# Nanobody variants against ubiquitin-related modifier 1 homolog

The target is ubiquitin-related modifier 1 homolog from Chlamydomonadales.

Target sequence: MVKVKIEFSGGLELLFGNQKQHDVDVPVQEGKQLTAGHLIAWTRDNMLRERPELFVKGHTVRPGILVLINECDWELSGATESTISDGDVVVFISTLHGG

Starting nanobody (VHH) binder, numbered sequentially: QGQLVESGGGLVQPGGSLRLSCADAGDLFGLRLSAWYRQAPGKERELVARIEPSGGIKYADFVKGRFTISRDNAKSTLYLQMNSLKPEDTAMYYCARVQRGRGLSLYWGQGTRVTVSA

All structures and binding outcomes here are predictions from a modeled interface, and none is measured.

## Round 1: V98F and R100H

In the binder's CDR3, V98 rests against target L68 and R100 forms a salt bridge with target E71. With V98F and R100H together, predicted binding is far weaker than for the starting design. The variant cannot be placed reliably on the target. An oversized ring at 98 or the loss of a dependable positive charge at 100 could be responsible.

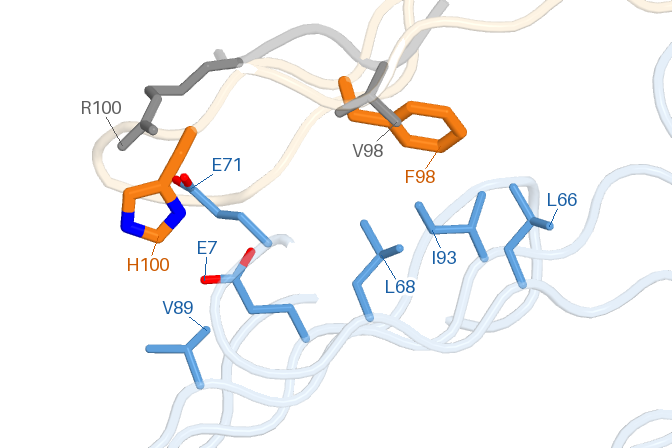
V98F and R100H near target L68 and E71, with old side chains in gray, new ones in orange and target residues in blue. Here and below, any dashes link polar atoms that lie close in one sampled model; the text counts only contacts that most of the models share.

## Round 2: L33D

L33D replaces a CDR1 leucine that lies against target D73. The variant ranks far lower than the starting design and has no dependable modeled position. Aspartate would put a negative charge beside target D73, so repulsion may add to the cost of losing the leucine.

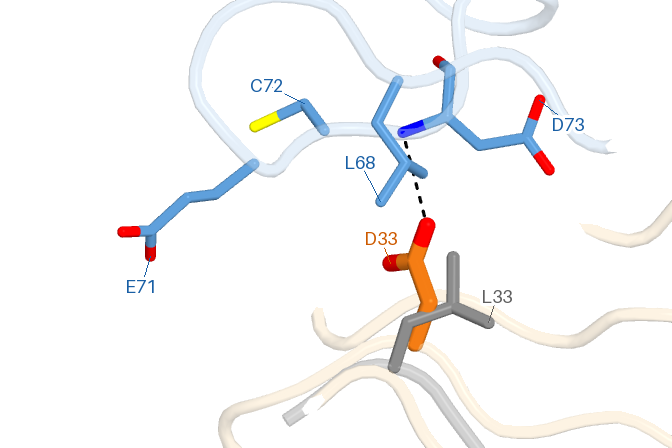
L33D with target L68, E71, C72 and D73.

## Round 3: E52L

Binder E52, in CDR2, touches target D73 and L76 and hydrogen-bonds to the D73 backbone, although the two acidic side chains lie close together. E52L comes out far behind the starting design in the prediction. The binding geometry is uncertain, but losing the hydrogen bond may cost more than relieving the repulsion gains.

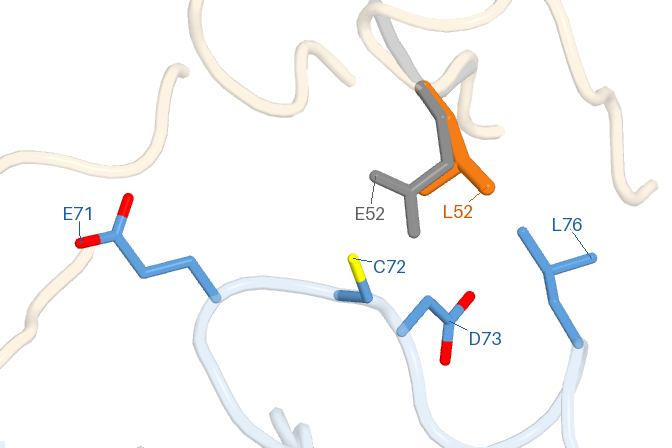
E52L laid onto the earlier design's pose, with target C72, D73 and L76.

## Round 4: G56E and R102H

G56E changes a CDR2 glycine that grazes target L76, while R102H changes a CDR3 residue with a backbone hydrogen bond to target Q21. The pair ranks about level with the starting design and is not kept. Binder E56 now leans on target L76, but H102 only brushes target K20 and Q21, and binder E52 loses its packing against target D73. These changes may offset one another.

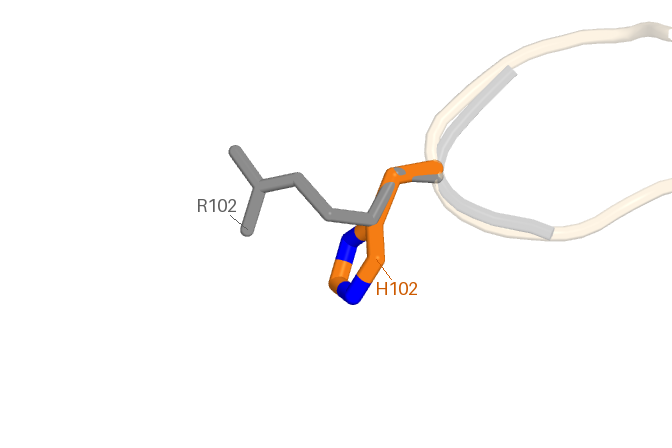
R102H, with no target residue close enough to be drawn.

## Round 5: L106W

L106W enlarges a CDR3 side chain that contacts target L66 and I93. Predicted binding is essentially unchanged, so the starting design stays. The tryptophan retains target L66 and trades I93 for T95, suggesting that this surface accepts a larger hydrophobic group without rewarding it.

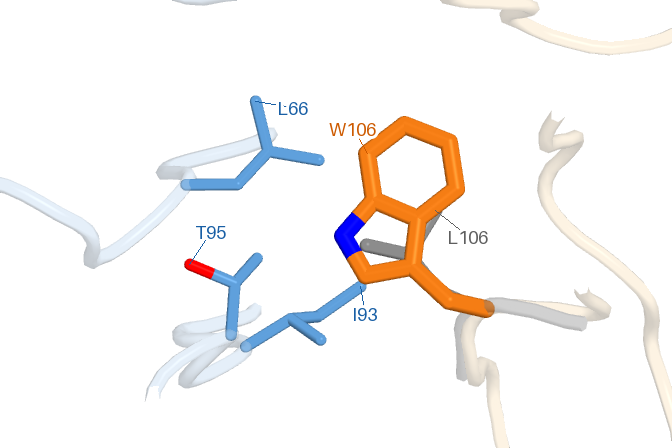
L106W with target L66, I93 and T95.

## Round 6: K58H and S105N

Binder K58, in CDR2, forms a salt bridge with target E75, and S105, in CDR3, lightly contacts target S9 and I93. Swapping in K58H and S105N gives a near tie with the starting design, which is retained. H58 lies against target E75 without the salt bridge, N105 remains peripheral, and binder L106 loses its packing with target I93. The charge at 58 may be dispensable, though the paired swap leaves this uncertain.

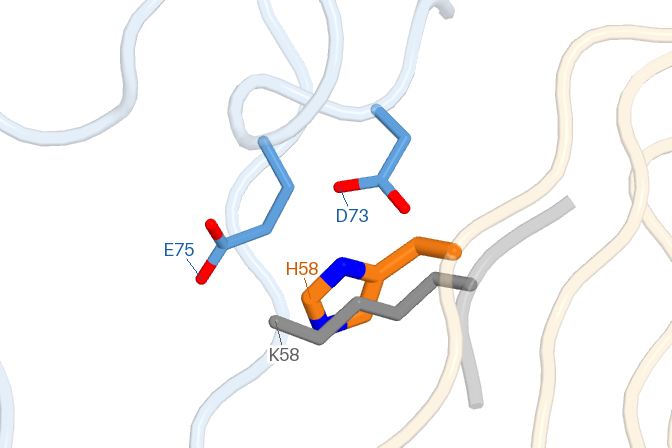
K58H with target D73 and E75.

## Round 7: L104Y

In CDR3, L104 makes backbone hydrogen bonds to target strand residues E7 and S9 and sits against target E71 and V91. L104Y scores about the same as the starting design and is set aside. Tyrosine preserves these contacts and adds a hydrogen bond to target E71. Elsewhere, binder Y37 gains a hydrogen bond to the target G64 backbone, and binder L47 meets target L66. The contacts do not explain why these additions bring no benefit.

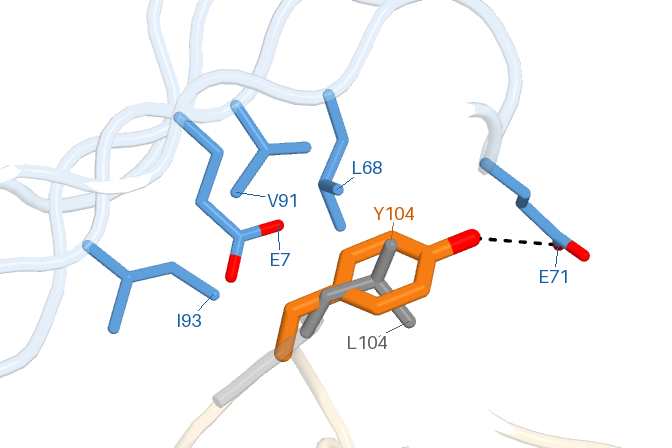
L104Y with target E7, E71 and V91.

## Round 8: V98L and R100K

V98L and R100K alter the CDR3 residues that touch target L68 and pair with target E71, respectively. This variant comes out ahead of the starting design in the prediction, and both swaps are carried forward. L98 still contacts target L68 and K100 keeps the salt bridge, while binder E52 loses its packing against target D73. Leucine may fill the space better, or lysine may suit the charge pair better, but their contributions cannot be separated.

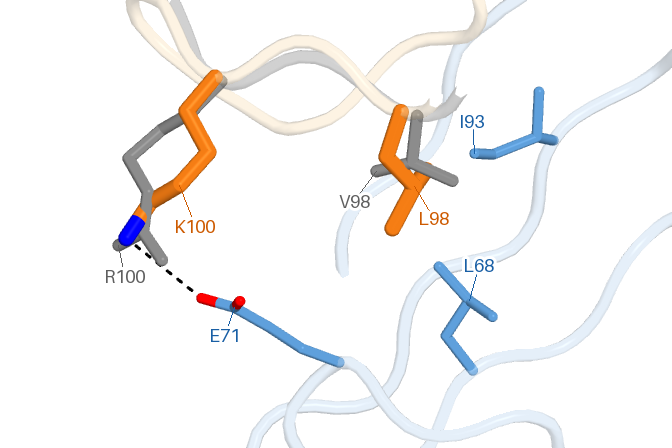
V98L and R100K with target L68, E71 and I93.

## Round 9: K58V

K58V removes the CDR2 lysine that lies along target E75 and forms a salt bridge with it. Predicted binding is stronger than for the round 8 design, making this the best design so far. Valine contacts both E75 and L76 on the target helix, and the close approach of like charges between binder E52 and target D73 disappears. Compact nonpolar packing may be worth more here than a salt bridge that competes with water.

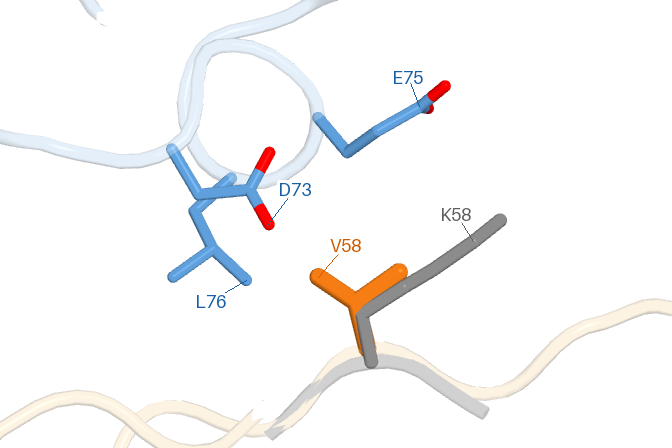
K58V with target D73, E75 and L76.

## Round 10: L33R

L33R puts a long, positive side chain in CDR1, where the leucine at this stage only skims target L68 and D73. It scores far below the best design so far. No trustworthy complex emerges, despite the nearby acidic target D73. Since both charges fare badly at 33, the size and nonpolar character of leucine probably matter more than its light contacts suggest.

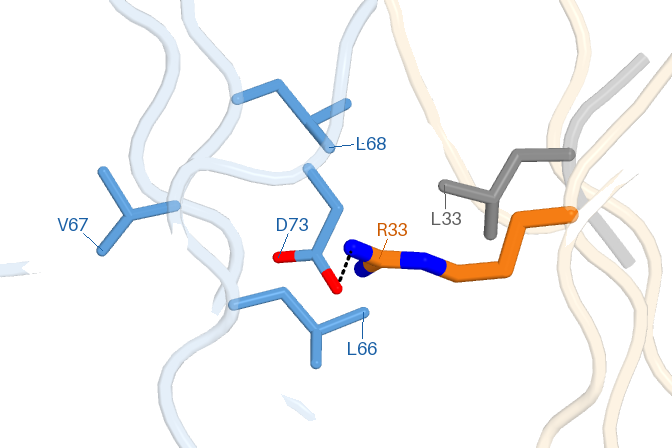
L33R with target L66, L68 and D73.

## Round 11: L33Y and E52M

L33Y replaces the same leucine near target L68 and D73. E52M removes the glutamate that now touches target C72 and L76 and hydrogen-bonds to the D73 backbone. By the score, the pair is far inferior to the best design so far. Y33 reaches target L66, M52 contacts target C72, D73 and L76, and binder R50 gains packing against target D73. The added contact apparently fails to offset the missing hydrogen bond, the bulk at 33, or both.

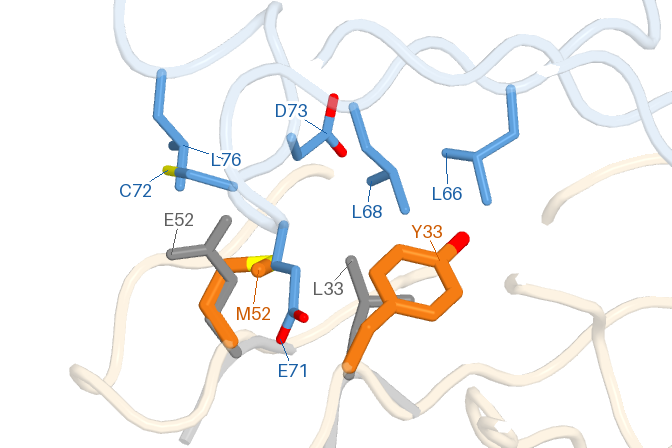
L33Y and E52M with target L66, C72, D73 and L76.

## Round 12: L98Q

L98Q exchanges the CDR3 leucine resting on target L68 for a polar residue of similar size. Predicted binding is much weaker than for the best design so far, and the model finds no reliable arrangement. An amide facing a leucine would give up hydrogen bonds to water with little in return, which suggests that this position needs a nonpolar group.

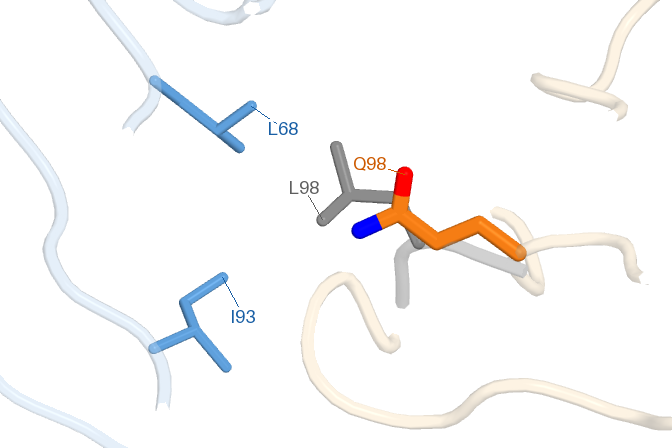
L98Q with target L68 and I93.

## Round 13: E52T and G103T

E52T shortens the binder residue that contacts target C72, L76 and the D73 backbone. G103T adds a side chain where CDR3 makes only faint contact with target E7 and Q21. The variant ranks far lower than the best design so far. T103 settles against target E7 and K20, but T52 keeps only target L76. Packing is also lost between binder E44 and target L96, and between binder V58 and target L76. The losses at 52 are a plausible cause, though neither swap is isolated.

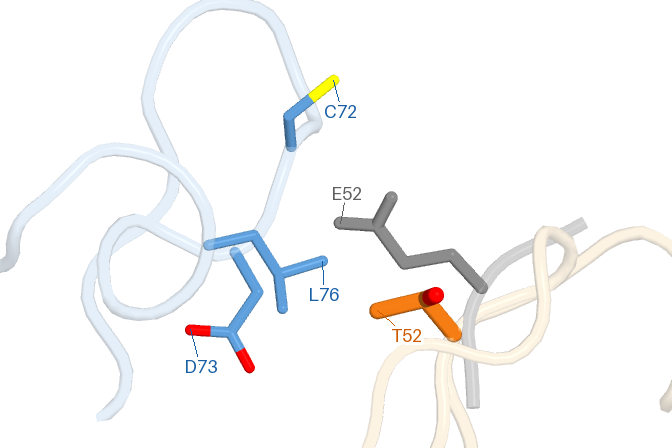
E52T with target C72, D73 and L76.

## Round 14: G103V

G103V alone replaces the CDR3 glycine at the edge of target E7 and Q21. It scores above the best design so far and is carried forward. Valine fits against target E7, K20 and Q21. These polar residues have hydrocarbon stems, which probably offer a surface for a small nonpolar group. Replacing glycine may also stiffen the loop.

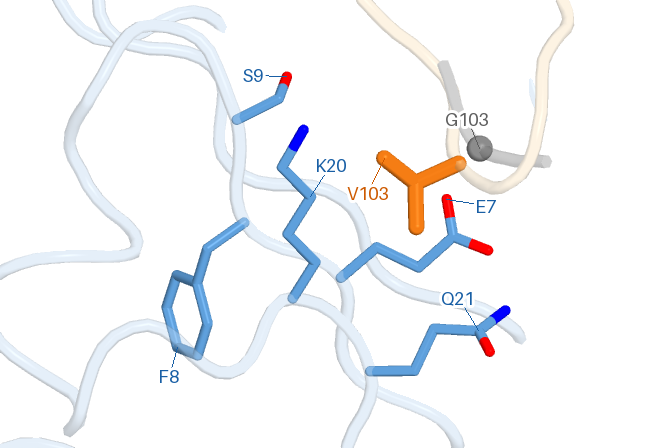
G103V with target E7, K20 and Q21.

## Round 15: E52L

E52L is now made in the round 14 design, where the glutamate touches target C72 and L76 and hydrogen-bonds to the D73 backbone. The variant comes out behind in the prediction and is dropped. Leucine preserves the contacts with target C72 and L76 but not the hydrogen bond, and binder L33 loses its packing against target D73. As in round 3, nonpolar contact seems unable to replace that bond.

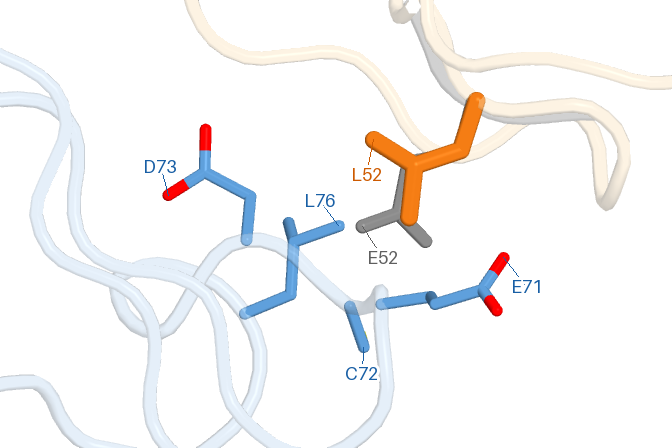
E52L with target E71, C72, D73 and L76.

## Round 16: R50N and V103K

Binder R50, in CDR2, lies on target L66 and forms a salt bridge with target D73, while binder V103 contacts target E7, K20 and Q21. R50N and V103K together score far below the best design so far. N50 offers only a hydrogen bond to target D73, and K103 touches only target K20, bringing like charges together. Binder V58 gains packing against target D73 as binder L33 loses it. Either the lost salt bridge or the new repulsion could account for the decline.

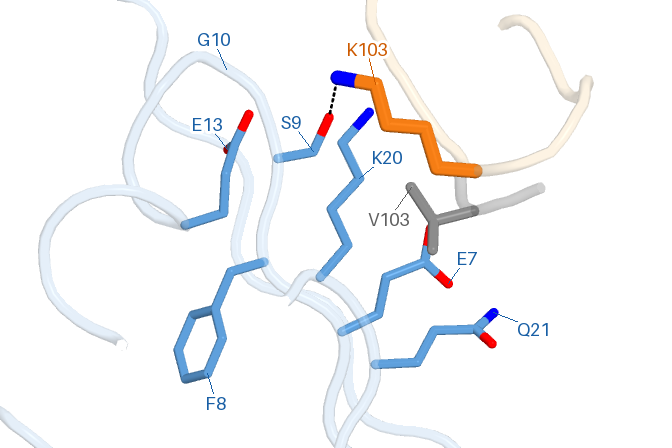
V103K with target E7, K20 and Q21.

## The best design and what the target favors

The best design overall comes from round 14 and carries K58V, V98L, R100K and G103V. Its predicted binding is far stronger than that of the starting design, and its interface is modeled with confidence.

Final sequence: QGQLVESGGGLVQPGGSLRLSCADAGDLFGLRLSAWYRQAPGKERELVARIEPSGGIVYADFVKGRFTISRDNAKSTLYLQMNSLKPEDTAMYYCARLQKGRVLSLYWGQGTRVTVSA

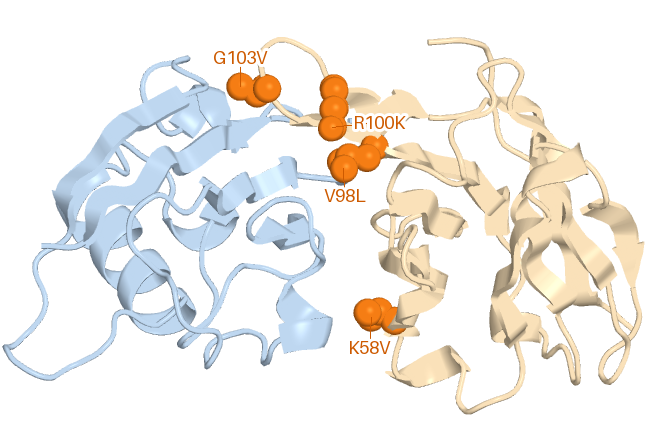
The whole final complex, with the target in pale blue, the binder in pale orange and side chains that differ from the start as orange spheres.

The predictions favor a binder that covers the target's hydrophobic strand residues with nonpolar side chains: binder L98 on target L68, L104 on V91, and L106 on L66 and I93. Valine suits binder position 58, against target E75 and L76, and position 103, against target E7, K20 and Q21. Larger aromatics at 104 and 106 are tolerated without gain.

Around this patch, the favored design pairs binder R50 with target D73 and binder K100 with target E71. It keeps a glutamate at 52 to hydrogen-bond to the target D73 backbone, and CDR3 makes backbone hydrogen bonds to target E7, S9 and Q21. In the binder framework, E44 pairs with target R62, and Y37 and W108 contact target T95, although no swap tests them.

The predictions argue against charge at binder position 33, a polar group at 98, and replacing E52. Tyrosine at 33, asparagine at 50, phenylalanine at 98, histidine at 100 and lysine at 103 also warrant caution, although each appears only in a paired swap.